Student: The target is a DUF3263 domain-containing protein.

Target sequence: MDSLTDQDRAALDLERDWWATQGGKESAIIDRINVSPVRYYQRLNRLVETEAALAYDPVTVNRLRRLRTKGRADG

Starting binder: PTLAERFLEILKSDTKEAEDIVLWGLAEATEKYENSSGEKQERLVKAYAGVIKAARESGSPSAKHVLESMIRSLSDSELGQKAAEALAQ

Computed backbone of the complex, before any changes:
């Protein structure tokens, strides 16, 4: 398994725990990851395609892959 | 259907899941903008601006949350900045 950065793990953990997270998702992204929402989703989009992310949290990654396919601009 | 039409349909459910789906799609559009040039960039500016306008006019709670997120992100992407400029005039 290739290593994930601390920021990668924090993003996956946020997605795992989002439904239980207090406050708005944008505030949590800024506070925990320190990036704008646009950059967070760009990073997440690339991260969920990696084998390292899948190995780290397969339930979350598979859920995120399904969510992303519904929102793709190209269809 | 246009990007705005697809996103508005998704946002009708007024769920956190719908908000995530749309925000991911906008981030993908930003990535495509950054990896393209010319006419494709112009089309993406128009599409993104269309989503902002549609969200402002929708009145749904999920559209308002997506709009707030887009506004917060405008200074962080050229696509968002150009879309906001297009809507201003």
């Amino acid at each position: 398994m290739d290593s994930l950065t601390d920021q990668d793990r924090a993003a996956l953990d946020l997605e795992r725990d989002w439904w239980a997270t207090q406050g708005g998702k944008e505030s949590a992204i800024i506070d925990r990851i320190n990036v704008s929402p646009v950059r967070y989703y760009q990073r997440l989009n690339r991260l969920v395609e990696t084998e390292a992310a899948l190995a780290y949290d397969p339930v979350t990654v598979n859920r995120l892959r399904r969510l992303r396919t519904k929102g793709r601009a190209d269809g | 259907p246009t990007l705005a039409e697809r996103f508005l349909e998704i946002l009708k459910s007024d769920t956190k899941e719908a908000e995530d789906i749309v925000l991911w799609g906008l981030a993908e559009a930003t990535e495509k903008y950054e990896n393209s040039s010319g006419e494709k960039q112009e089309r993406l500016v128009k599409a993104y601006a269309g989503v902002i306008k549609a969200a402002r006019e929708s009145g749904s709670p999920s559209a308002k949350h997506v709009l707030e997120s887009m506004i917060r992100s405008l200074s962080d992407s050229e696509l968002g900045q150009k879309a906001a400029e297009a809507l201003a005039q």

Tutor: All structures here are modelled, so every effect on binding is a prediction, not a measurement.

Student: Binder S69 hydrogen-bonds to target E26, and E31 grazes target Q42, N45 and R46. Do E31->N and S69->A improve or worsen binding?

Tutor: They improve predicted binding, making this variant the reference. A69 rests against target P37, while N31 only grazes Q42. A small nonpolar group plausibly suits the proline ring, though either mutation could be responsible.

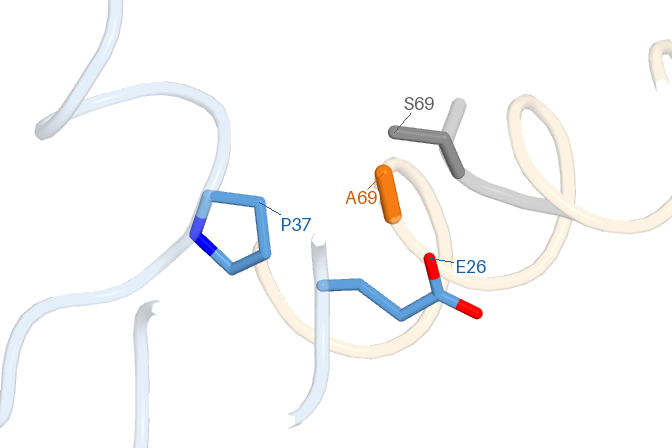
S69->A beside target E26 and P37, with the old side chain gray, the new orange and target residues blue. In every panel, a dashed line is a polar contact in that particular model; the discussion ignores those that don't recur across predictions.

Student: Binder E17 touches target L67 and salt-bridges K70; D76 hydrogen-bonds to target S36 and R39. Do E17->V and D76->N strengthen binding?

Tutor: No, predicted binding gets far weaker. V17 hardly reaches L67, and N76 has no lasting contact. Losing both acids' polar links probably explains it.

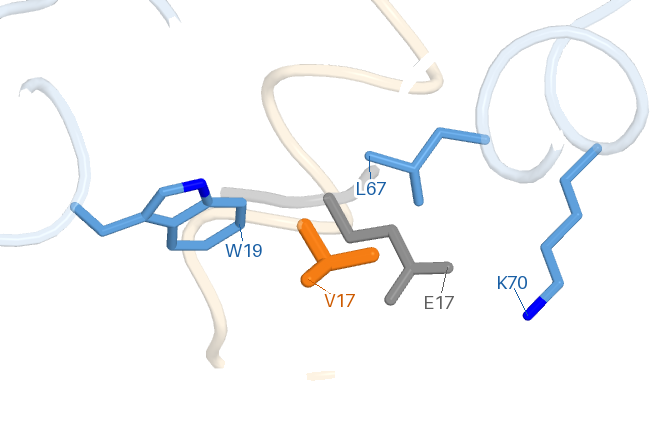
E17->V near target L67 and K70.

Student: Binder A27 meets target Y41 and Q42, and binder R72 meets target I30 and P37. Do A27->V and R72->N compromise binding relative to the reference?

Tutor: Yes, in the model. V27 keeps only Y41, and N72 loses both partners. Valine may crowd its spot, or asparagine may be too short.

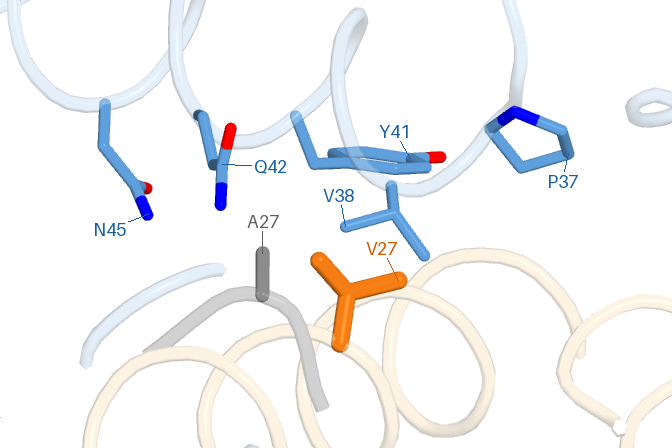
A27->V near target Y41 and Q42.

Student: Binder A69 sits against target P37. Is A69->E better or worse?

Tutor: Predicted binding is worse. E69 lies against target E26, so repulsion between the acids is the likely cause.

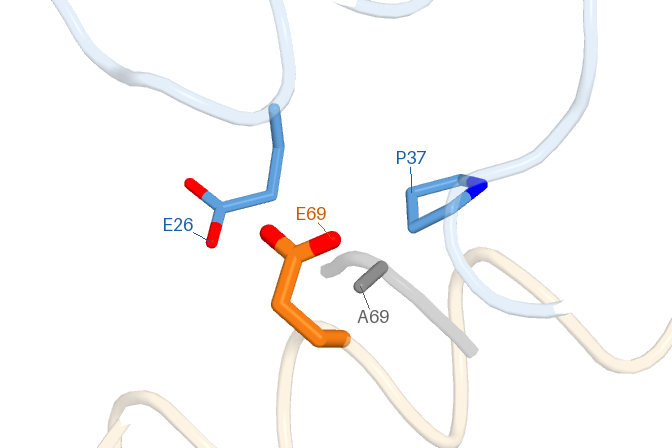
A69->E beside target E26 and P37.

Student: Binder W24 contacts target Y41, L44, N45, V48, L64 and R68; L26 has no stable partner. Do W24->M and L26->V strengthen binding?

Tutor: Yes, predicted binding strengthens, and both carry forward. M24 retains Y41, N45, L64 and R68, adding a backbone hydrogen bond to N45; V26 stays off the target. Flexible methionine may fit this largely nonpolar patch better than a rigid ring.

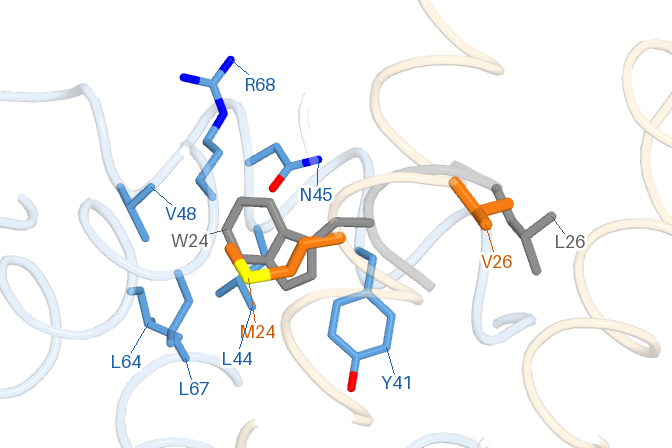
W24->M and L26->V, with target Y41, N45, L64 and R68.

Student: Binder K16 touches target W18 and W19 and hydrogen-bonds to T21's backbone; D14 makes no lasting contact. Do D14->N and K16->P compromise binding?

Tutor: No, the prediction roughly matches the reference, which stays. P16 keeps only W19 and N14 remains unengaged, suggesting lysine's other contacts are dispensable.

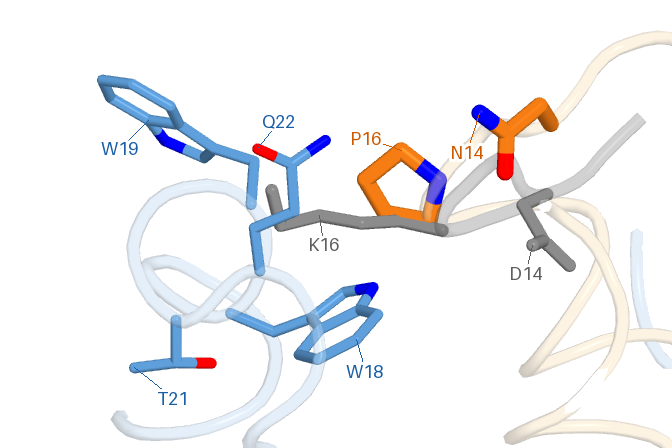
K16->P and D14->N near target W18, W19 and T21.

Student: Binder E17 meets target L67 and K70, while M24 lies between target Y41 and R68. Do E17->Y and M24->Y help or hurt?

Tutor: They hurt predicted binding badly. Y17 touches target W19, R63 and L67 but loses the K70 salt bridge. Y24 adds target L44 but loses the N45 hydrogen bond. Those losses may outweigh the extra packing.

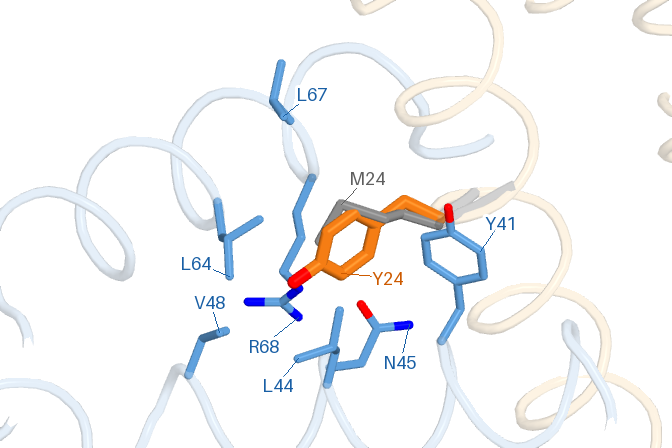
M24->Y among target Y41, L44, N45 and R68.

Student: Binder S77 has no regular target contact. Does S77->N strengthen binding?

Tutor: Yes, it is predicted to, and it joins the reference. N77 merely brushes target V38 and R39, which hardly explains the gain. Elsewhere, binder M24 gains target L67 and T30 gains target Q42, so the binder may settle differently.

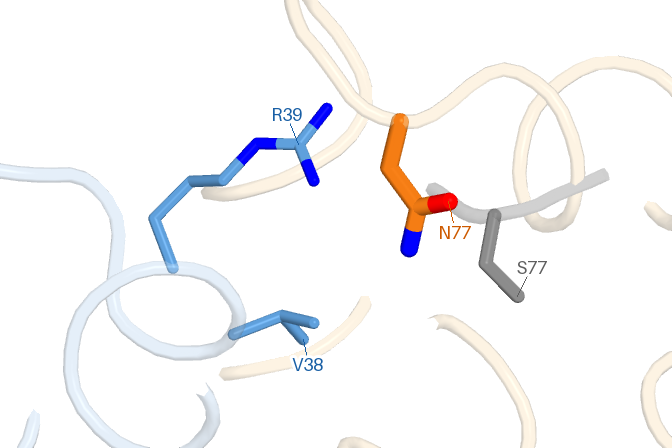
S77->N near target V38 and R39.

Student: Binder K16 touches target W18 and T21's backbone; G50 is off the interface. Do K16->Q and G50->A compromise binding?

Tutor: No, they are a predicted improvement, and both are kept. Q16 lies against target K25, which may prefer an uncharged neighbor. A50 has no target partner but could stabilize its helix; the effects aren't separable.

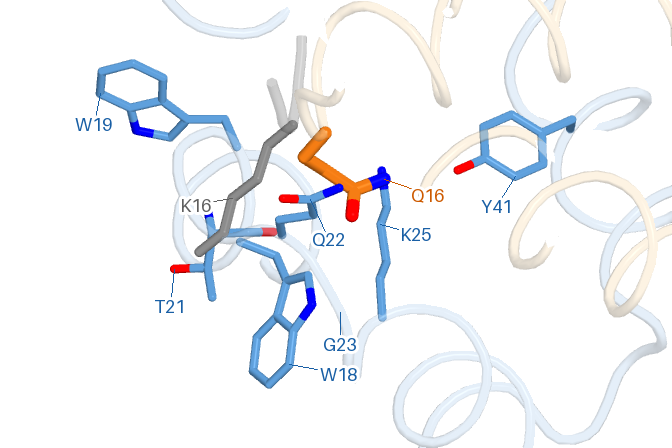
K16->Q near target W18, T21 and K25.

Student: Binder D14's backbone hydrogen-bonds to target Q22, and Q16 touches target K25. Do D14->T and Q16->F improve or worsen binding?

Tutor: They worsen it in the model. F16 spreads across target W19, T21, Q22 and K25, while T14 loses the hydrogen bond. The ring may suit this partly polar surface poorly.

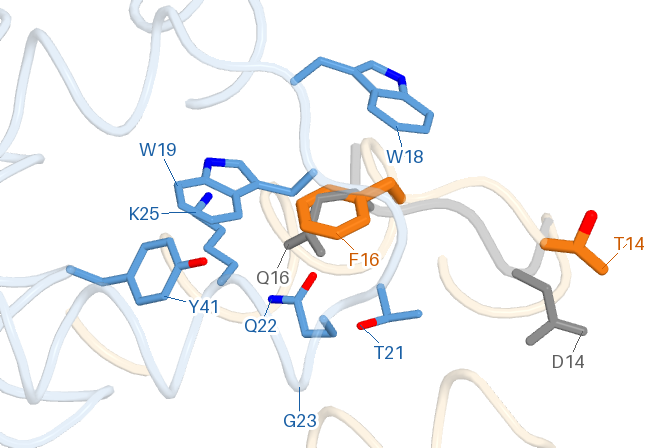
Q16->F and D14->T near target W19, Q22 and K25.

Student: Binder A27 contacts target Y41 and Q42; A47 has no partner. Do A27->G and A47->E strengthen binding?

Tutor: No, predicted binding stays about level, so neither is kept. G27 only skims the target, and E47 stays clear. A new hydrogen bond from binder N31 to Q42 may offset the lost methyl group.

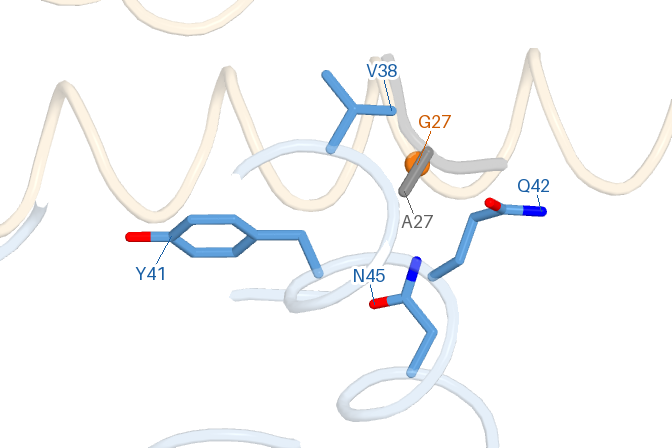
A27->G near target Y41 and Q42.

Student: Binder M70 grazes target V38. Does M70->I, together with A27->G at the same Y41 and Q42 contact, compromise binding?

Tutor: Yes, predicted binding suffers. I70 loses touch, G27 again only skims, and binder D20 loses its hydrogen bond to Y41. Since glycine was tolerated before, isoleucine or the combination seems responsible.

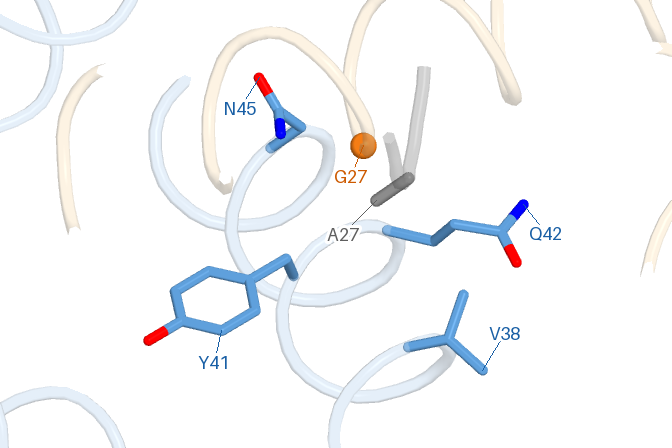
A27->G beside target Y41, Q42 and N45.

Student: Binder D14 bonds to target Q22, and M24 contacts target Y41, N45, L67 and R68. Are D14->N and M24->W better or worse?

Tutor: Far worse, by prediction. W24 reaches target L44 and L64, but the Q22 and N45 hydrogen bonds disappear, as does binder E28's salt bridge to R68. Tryptophan's bulk is the likelier cause, although D14 now has a bond to lose too.

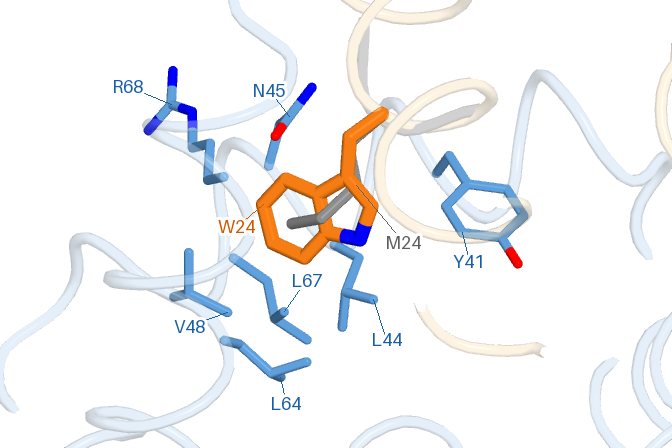
M24->W among target Y41, N45, L64 and R68.

Student: Binder T15 brushes target Q22, and Q16 meets target K25. Do T15->S and Q16->F strengthen binding?

Tutor: No, predicted binding weakens. S15 disengages, and F16 trades K25 for target W19 through Q22. Both phenylalanine variants fare worse, casting suspicion on the ring without isolating it.

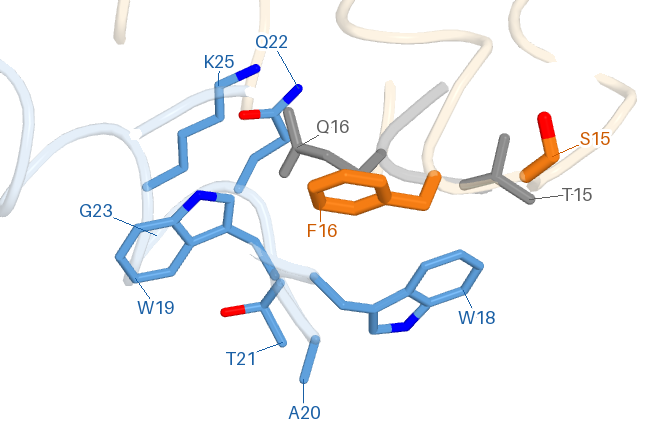
Q16->F and T15->S near target W19, Q22 and K25.

Student: Binder T30 contacts target V38 and Q42; H65 grazes target Q22, G23 and E26. Do T30->S and H65->R compromise binding?

Tutor: No, predicted binding is similar, and the reference stands. S30 keeps only Q42, while R65 settles against Q22, perhaps an even trade.

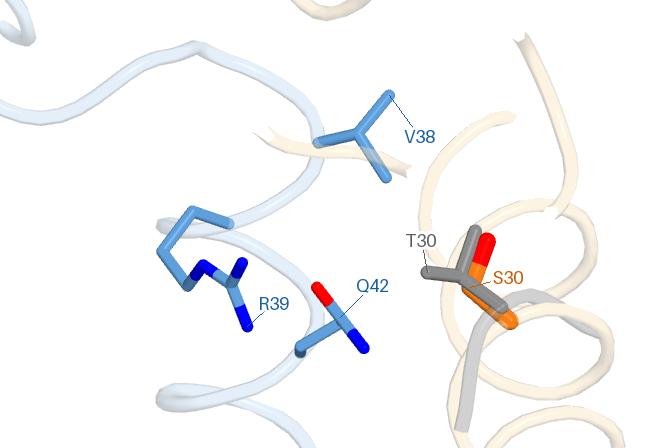
T30->S near target V38 and Q42.

Student: Binder D76 hydrogen-bonds to target S36 and R39; A54 is off the interface. Do A54->G and D76->E improve or worsen binding?

Tutor: Neither; the prediction looks neutral, and the reference stays. G54 remains uninvolved, and E76 preserves both bonds, suggesting either acid serves.

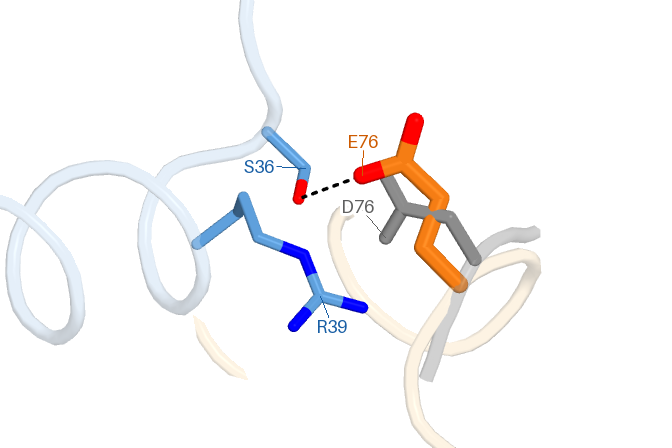
D76->E beside target S36 and R39.

Student: Binder R6 hydrogen-bonds to target R72's backbone, and A69 touches target P37. Do R6->N and A69->W strengthen binding?

Tutor: No, binding is expected to weaken. N6 loses its bond. W69 contacts target K25, E26, I29, P37 and Y41, even hydrogen-bonding to E26, but binder Q16 loses K25. Crowding or the missing arginine could outweigh the added contacts.

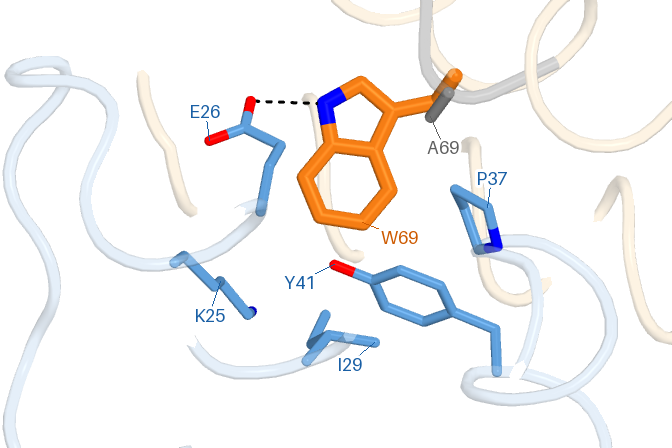
A69->W among target K25, E26, I29, P37 and Y41.

Student: Which design is best overall?

Tutor: The one carrying K16->Q, W24->M, L26->V, E31->N, G50->A, S69->A and S77->N. Its predicted binding is far better than the starting binder's, and its interface is modelled with confidence.

Final binder: PTLAERFLEILKSDTQEAEDIVLMGVAEATNKYENSSGEKQERLVKAYAAVIKAARESGSPSAKHVLEAMIRSLSDNELGQKAAEALAQ

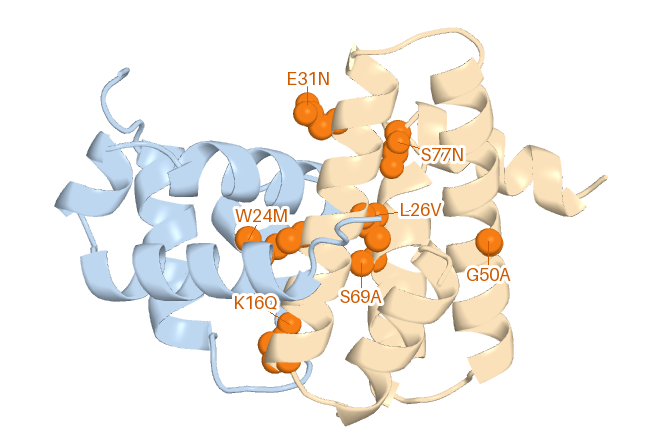
The final complex, with the target pale blue, the binder pale orange and changed side chains as orange spheres.

Student: What does this target want from a binder?

Tutor: The predictions favor a helix laying binder I21, L23, M24 and A27 across target Y41, Q42, L67 and R68, with flexible methionine at 24 and a small residue at 27. They also favor alanine at 69 against target P37, asparagine at 77 and, less certainly, glutamine at 16.

Polar links surround that packing. Binder D20, E28 and E34 pair with target K25, R68 and R39, though their individual worth is untested. Acids at binder 17 and 76 and arginines at 6 and 72 look worth keeping, on evidence from paired mutations.

The predictions disfavor an acid at 69 beside target E26, and variants with aromatic rings at binder 16, 17, 24 or 69 all fare worse, even when they touch more of the target.